Refining a helical minibinder against a DUF2779 domain-containing protein

The starting design was an 82-residue minibinder, two helices joined by an acidic loop, set against a DUF2779 domain-containing protein from Campylobacterales.

Target: MTNKIINKTYIKTHTKLIRDYFSALTFPIYYLELSEVKQSEKKCSYFFYSLHIEYEDKSIEHKELDIVDNSDSHLTLAAILCKDIPNNVSILSSNIKMQKQIIKDLAIKYESLSPNLISIYENSKDLHCAFKETKEQF

Starting design: DEEELRERIREMRRFGPPLLRRIRRLYERVADDDDDDDDDDADDDDGKEFEELLDKIEDAFDEWSEQFGDIKYIIKVFLRER

Predicted structure:
Amino acid sequence: MTNKIINKTYIKTHTKLIRDYFSALTFPIYYLELSEVKQSEKKCSYFFYSLHIEYEDKSIEHKELDIVDNSDSHLTLAAILCKDIPNNVSILSSNIKMQKQIIKDLAIKYESLSPNLISIYENSKDLHCAFKETKEQF
Amino acid sequence: DEEELRERIREMRRFGPPLLRRIRRLYERVADDDDDDDDDDADDDDGKEFEELLDKIEDAFDEWSEQFGDIKYIIKVFLRER
């Protein structure tokens, strides 16, 4: 294992990166997890959607979608995202690459929902990415 | 057994967001505590606390990844059984 030297410069650099990365967060904070789970044998998929909203008083609101046997689950998901998540809000996720691809595809397919979906796309920040940049930069 | 699978999926959704919130709060501790301290006596302690916070963040991500892997497996079983 390569040893890292942790000194004041290293700590200050990484605390600044973390602070800058999260500097625009405002309550309520939206914790969004959006993934597609595929079953290859049946050639079908399920969208995992979970949203938690943290308010400044630390209360939590939870929203989710139970998609079962819906032939147009993409429209249902796009509509629920736009219903549950306002424009210009702080959004945090743990694995944003698949999530952004899903949101991008929905925004292309459903133009009337595009402005809100683009807002979700642009305002989403990856909690895992901030960790990797902090730990692996040196 | 479809209802059992649905309940397990519901349970897993309840655990994910608390881990994400914990990760954000750990990042806040990293960002807030180390920037204002001018105490030279605390340099080694600051580095140790910083590394401990990063380790806690990694542990929380590992826990989330394990739980999400479990829910993906359950969802695949649910889709197969339908």

The first helix crossed the target's strands near Y31 and F48 and reached its helical residues I18 and F22. The second ran alongside, from target I11 past F131 to V37 and Y46. All structures and outcomes here were computational predictions, unchecked by experiment.

Each design below made replacements in the template, meaning the best design so far. Residues belong to the binder unless marked as the target's.

1. R6N/R13K/I75→L is shorthand for three changes: R6→N/R13→K/I75→L. R6 had grazed target D66, R13 had met target F48 and paired with target E64, and I75 had touched target V37 and Y46. The combination was predicted to be strongly unfavorable for binding. No reliable placement emerged, so the cause remained unclear.

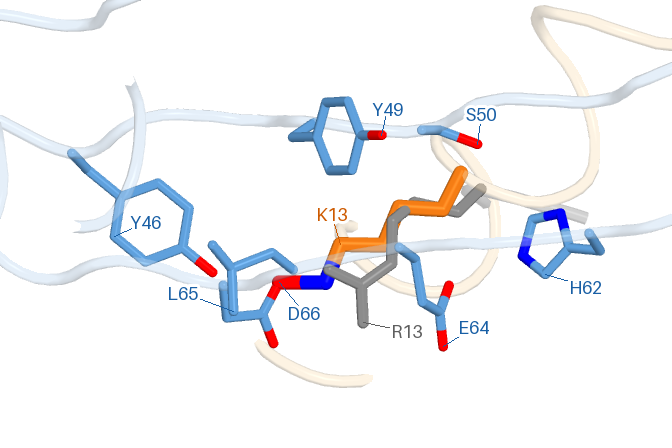
R13→K near target S50, E64 and L65, with the old side chain gray, the new one orange and target residues blue. In every panel, a dashed line is a polar contact in that particular model; the text counts only contacts that most of the models share.

2. Consider D35→Q/F50→L/I75→F. D35 had touched target R19, F50 target Y10, I11, H14 and T15, and I75 target V37 and Y46. Predicted affinity fell sharply, and the binder found no dependable position. Shrinking one hydrophobic side chain while enlarging another may have spoiled the fit.

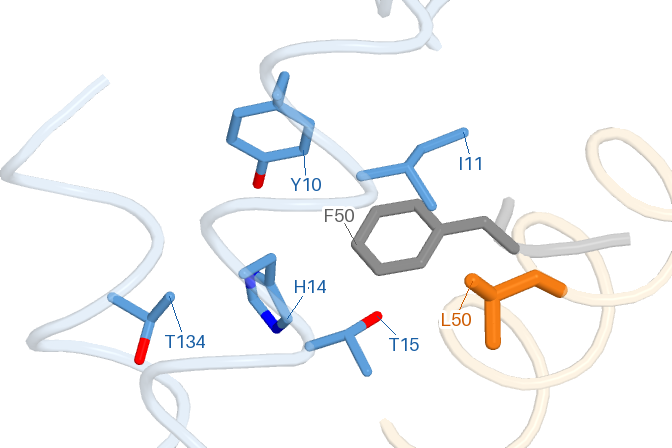
F50→L beside target Y10, I11, H14 and T15.

3. In L20→K/Y27→L/D38→E, D38 had lacked a steady partner, while L20 had touched target Y31, E33 and L127. Y27 had nestled among target I18, F22, L127, A130 and F131, making backbone hydrogen bonds. The models suggested this variant might well bind less tightly. K20 gained a salt bridge with target E33, but L27 lost the hydrogen bonds and some packing, perhaps the greater cost.

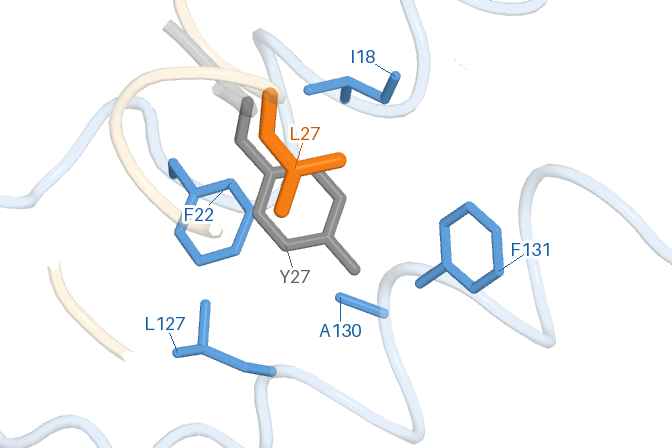
Y27→L among target I18, F22, L127 and F131.

4. R24→L/K72→I/K76→R altered two lysines near target V37 and an arginine that had hydrogen-bonded to target Y31 and paired with target E54. Engineered into the template, it greatly loosened predicted binding, leaving the arrangement uncertain. Leucine can make neither of R24's polar bonds, a plausible cause.

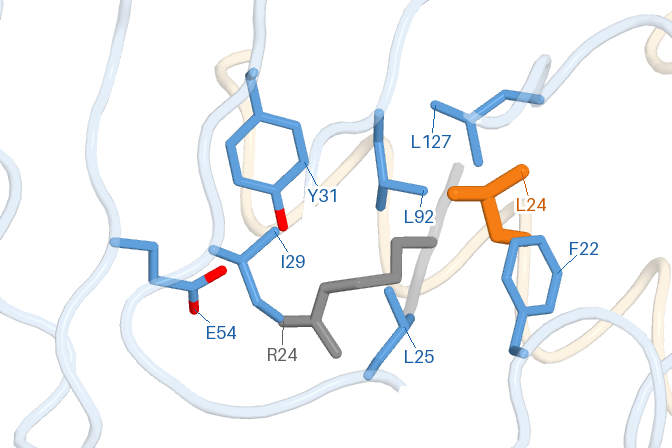
R24→L near target Y31 and E54, overlaid on the template's pose.

5. I57→D replaced a side chain resting against target F131. It was computed to be highly unfavorable for binding, with no trustworthy complex. A carboxylate beside that aromatic ring would probably shed water without finding a partner.

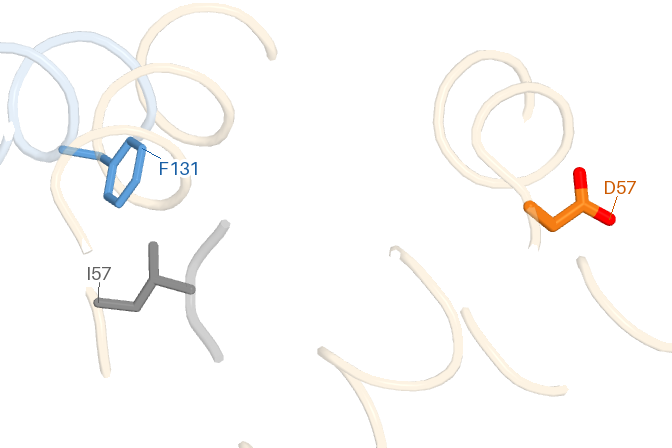
I57→D beside target F131, overlaid on the template's pose.

6. Next came F61→S, whose ring had contacted target L127, H128 and F131. Relative to the template, expected affinity was greatly lowered. The binder could not be placed reliably, presumably because small, polar serine left this patch uncovered.

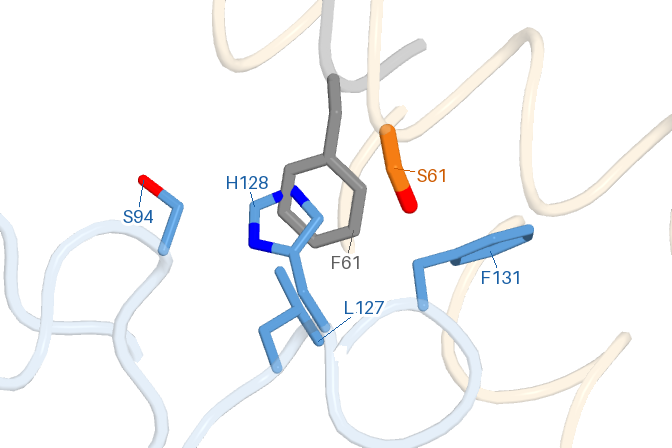
F61→S near target L127, H128 and F131.

7. W64→R/F68→Y changed the residues lying against target E33 and S94, and target S35 and F48, respectively. As modelled, the variant might well bind far less tightly, and its position was unresolved. Losing tryptophan's broad surface may have mattered, though the replacements were not separated.

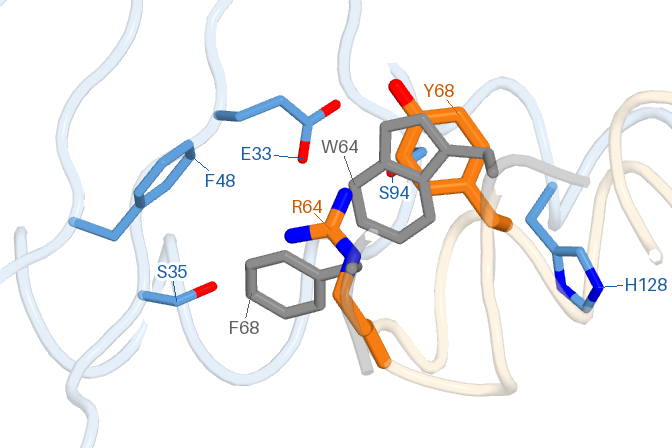
W64→R/F68→Y near target E33, F48 and S94, overlaid on the template's pose.

8. R13→F exchanged an arginine that had touched target F48 and S50, paired with target E64 and hydrogen-bonded to the target L65 backbone. The replacement tightened predicted binding and entered the template. F13 lay against target F48, while R10 and R14 reached target D66 and E64. An aromatic pairing seemed to suit this spot, with neighboring arginines attending to the acids.

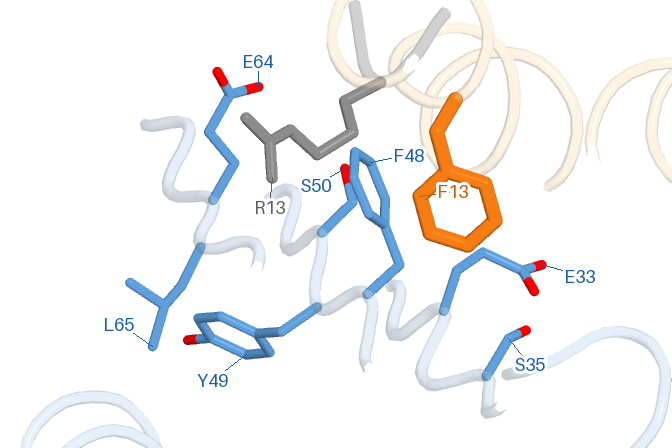
R13→F near target F48, S50 and E64.

9. P17→F replaced a proline seated against target Y31, E33, S50, L51 and H52. It was predicted to be unfavorable for binding. The ring touched target Y31, H52 and I60, but the binder shifted, and I9 and R14 lost target Y46 and E64. This template may have accommodated the bulk poorly.

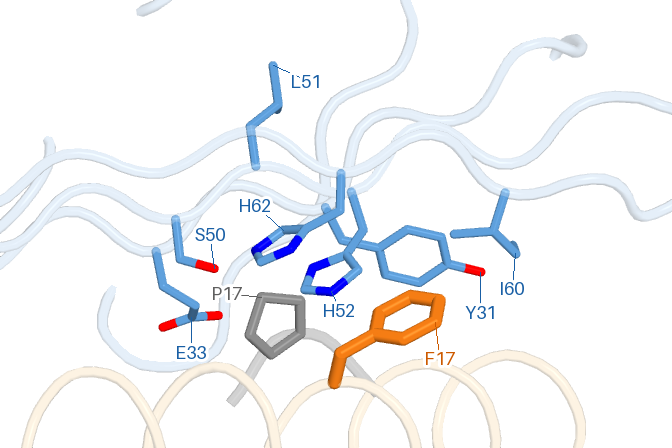
P17→F near target Y31, H52 and I60.

10. Consider R24→L/D43→E. R24 had bonded with target Y31 and E54, and D43 had formed a salt bridge with target K8. Computed affinity dropped steeply, with no credible placement. Since glutamate preserved the charge, suspicion again fell on losing R24.

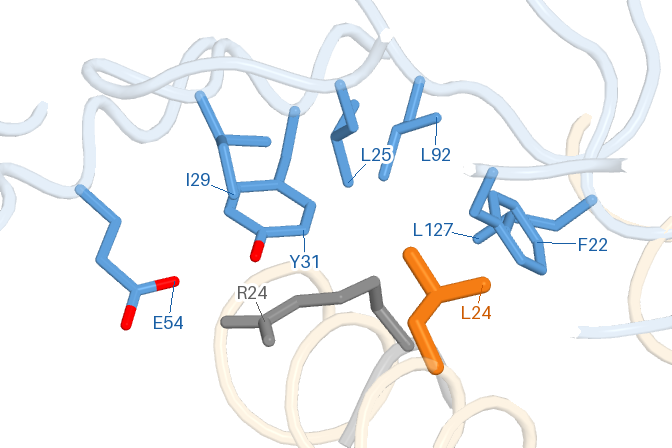
R24→L near target Y31, E54 and L92, overlaid on the template's pose.

11. R6→L changed an arginine that by now held target D66 through a salt bridge and a backbone hydrogen bond. Taken alone, it was expected to bind much less tightly. No clear arrangement emerged, probably because leucine could supply neither interaction.

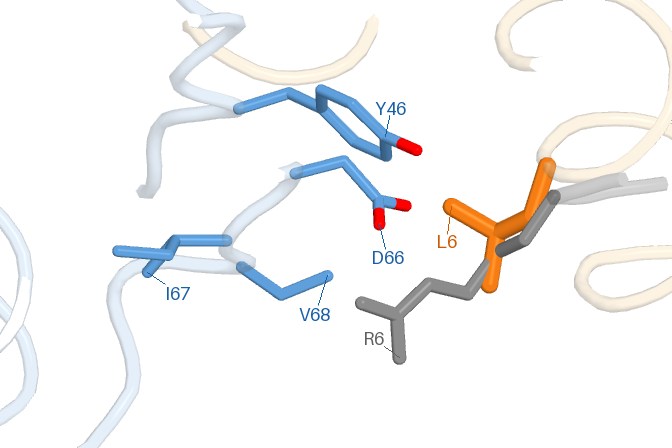
R6→L near target D66, overlaid on the template's pose.

12. In G16→A/F50→V/R82→L, G16 had brushed target E33, F50 had covered target Y10, I11 and H14, and R82 had met target V68 and K42. Together the replacements severely loosened predicted binding, and the complex became uncertain. Shrinking F50 was again a possible cause, but was never isolated.

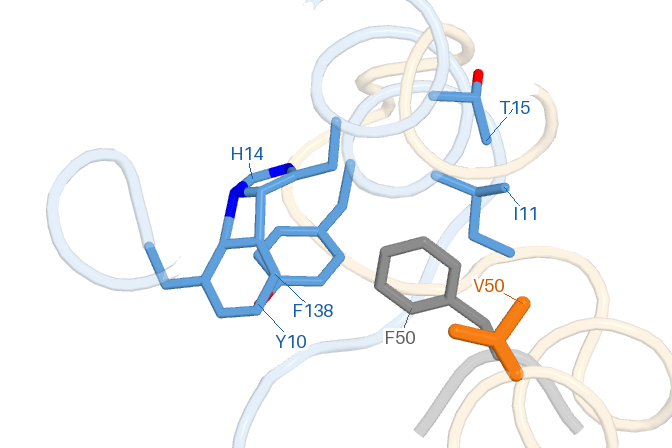
F50→V near target Y10, I11 and H14, overlaid on the template's pose.

13. L5→F/A31→V/F68→R involved L5, without a steady partner, A31, by target R19, and F68, against target S35. The set was computed to be favorable for binding, and all three were carried forward. F5 skimmed target Y46, V31 touched target I18 and R19, and R68 hydrogen-bonded to target S94. Extra hydrophobic contact and the new bond could each have helped.

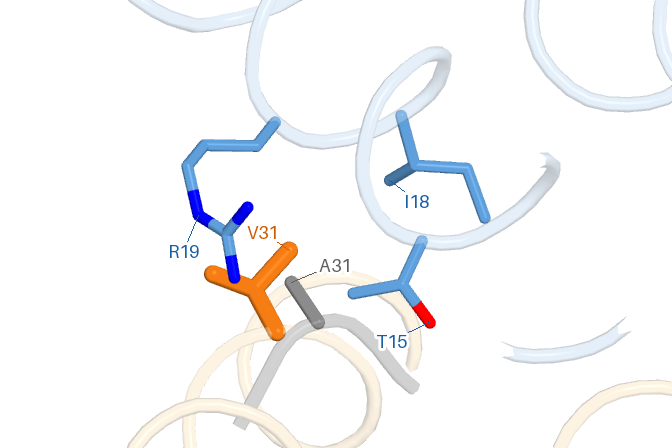
A31→V beside target T15, I18 and R19.

14. Then came I23→L/D39→A/L54→F. I23 had touched target L127, L54 target F131, and D39, faintly, target K12. Predicted affinity was greatly lowered, without a dependable placement. Altered branching or a rigid ring might have crowded this closely fitted region.

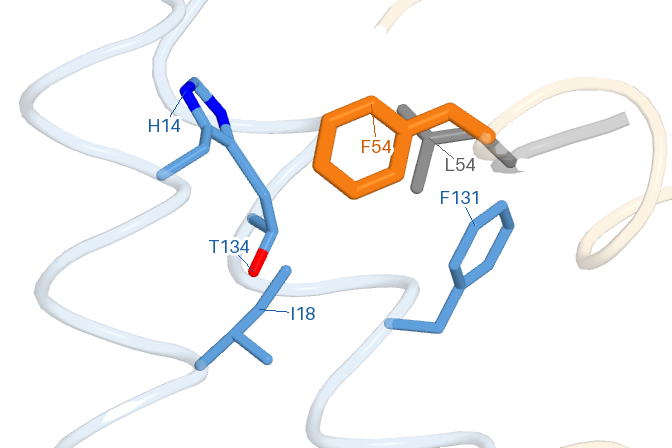
L54→F near target I18 and F131.

15. Y27→N/F78→Y changed the tyrosine bonded to the target L127 and F131 backbones and a ring lying against target Y46. The models suggested this variant might well bind far less tightly. Y78 added target V68, but N27 retained only target I18 and F22. As with leucine, the shorter side chain apparently could not span the site.

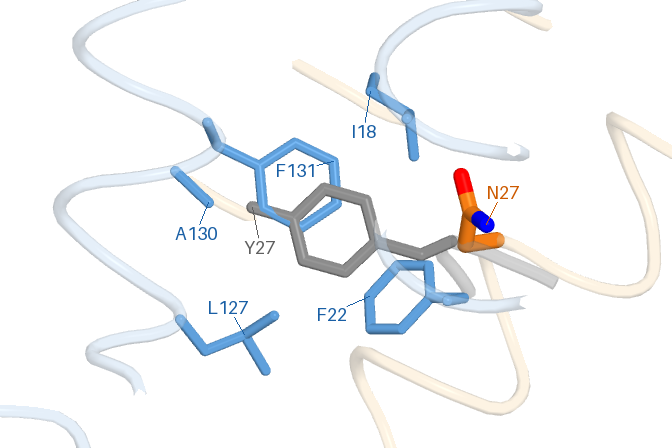
Y27→N among target I18, F22, L127 and F131.

16. R80→V/R82→N replaced arginines whose backbones had hydrogen-bonded to target K42, with R82 also touching target V68. Built into the template, the pair greatly loosened modelled binding and left the position in doubt. Backbone bonds need no particular side chain, so the contacts explained little.

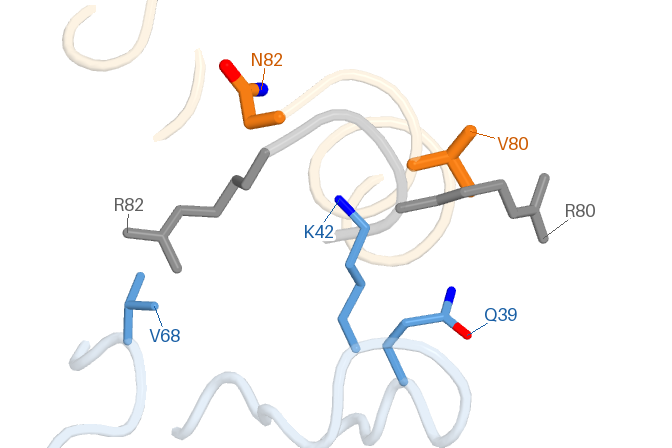
R80→V/R82→N near target K42 and V68, overlaid on the template's pose.

17. P17→F/L54→M changed the proline by target Y31 and H52 and the leucine against target F131. The pair was predicted to be favorable for binding and joined the template. F17 again touched target Y31, H52 and I60, while flexible M54 bridged target I18 and F131. Since P17→F had lost ground in design 9, methionine or the replacements from design 13 may have made the difference.

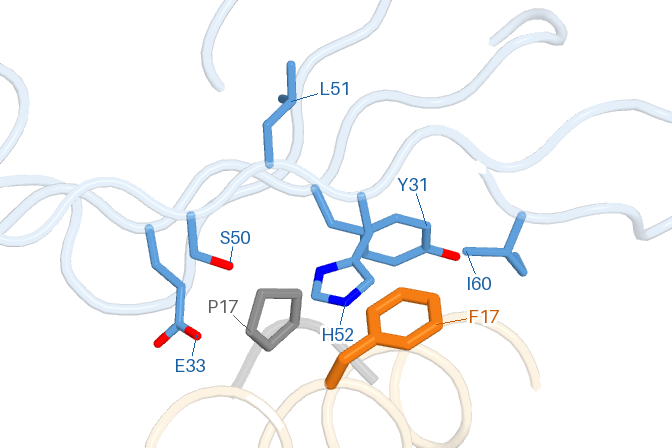
P17→F near target Y31, H52 and I60.

18. Consider D43→E/K72→I. D43 now had no steady partner, and K72 touched target V37. Predicted affinity was neither appreciably raised nor lowered, so the template stayed. E43 reached target K8 and I72 kept target V37. This tolerance further implicated R24→L in designs 4 and 10.

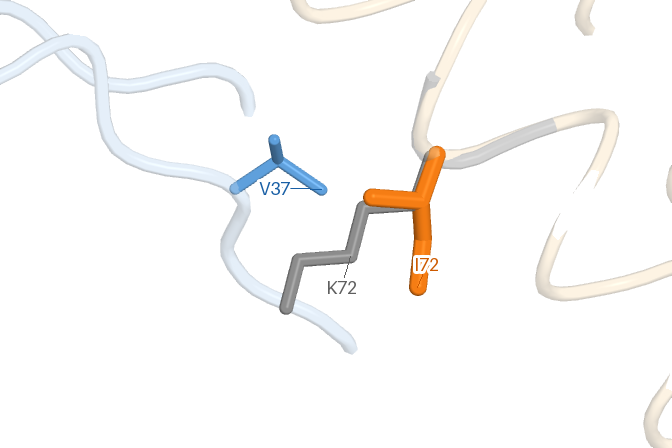
K72→I beside target V37.

Design 17 was the best overall, carrying L5→F/R13→F/P17→F/A31→V/L54→M/F68→R. It was predicted to bind far better than the starting design, with a confidently modelled interface.

Final design: DEEEFRERIREMFRFGFPLLRRIRRLYERVVDDDDDDDDDDADDDDGKEFEELMDKIEDAFDEWSEQRGDIKYIIKVFLRER

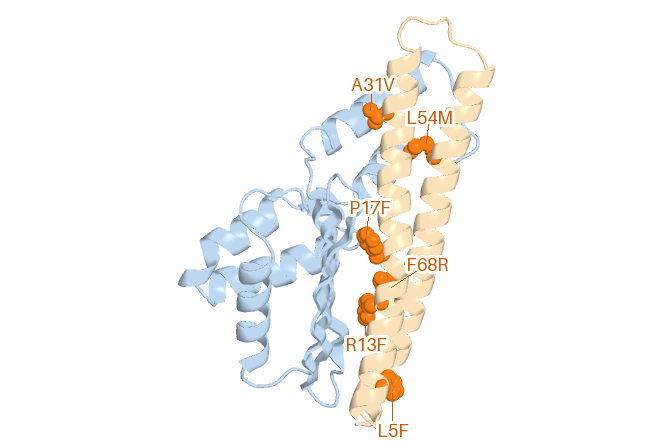
The final complex, with the target pale blue, the binder pale orange and side chains differing from the start as orange spheres.

The predictions favored hydrophobic cover for the target's I18, F22, L127 and F131: a long, hydrogen-bonding tyrosine at binder position 27, isoleucine at 57 and phenylalanine at 61. Valine at 31 and methionine at 54 fitted there too, though both arrived with other replacements. On the target's strands, they favored phenylalanine at binder position 13 against target F48, and arginines at 6 and 24 for target D66 and E54. Phenylalanine at 17 depended on its context.

The models argued against putting charged or small polar residues on the hydrophobic patch, shortening Y27, or trading R6 or R24 for leucine. With less certainty, they also favored keeping F50, W64, I75 and the terminal arginines, which were only ever changed in combination.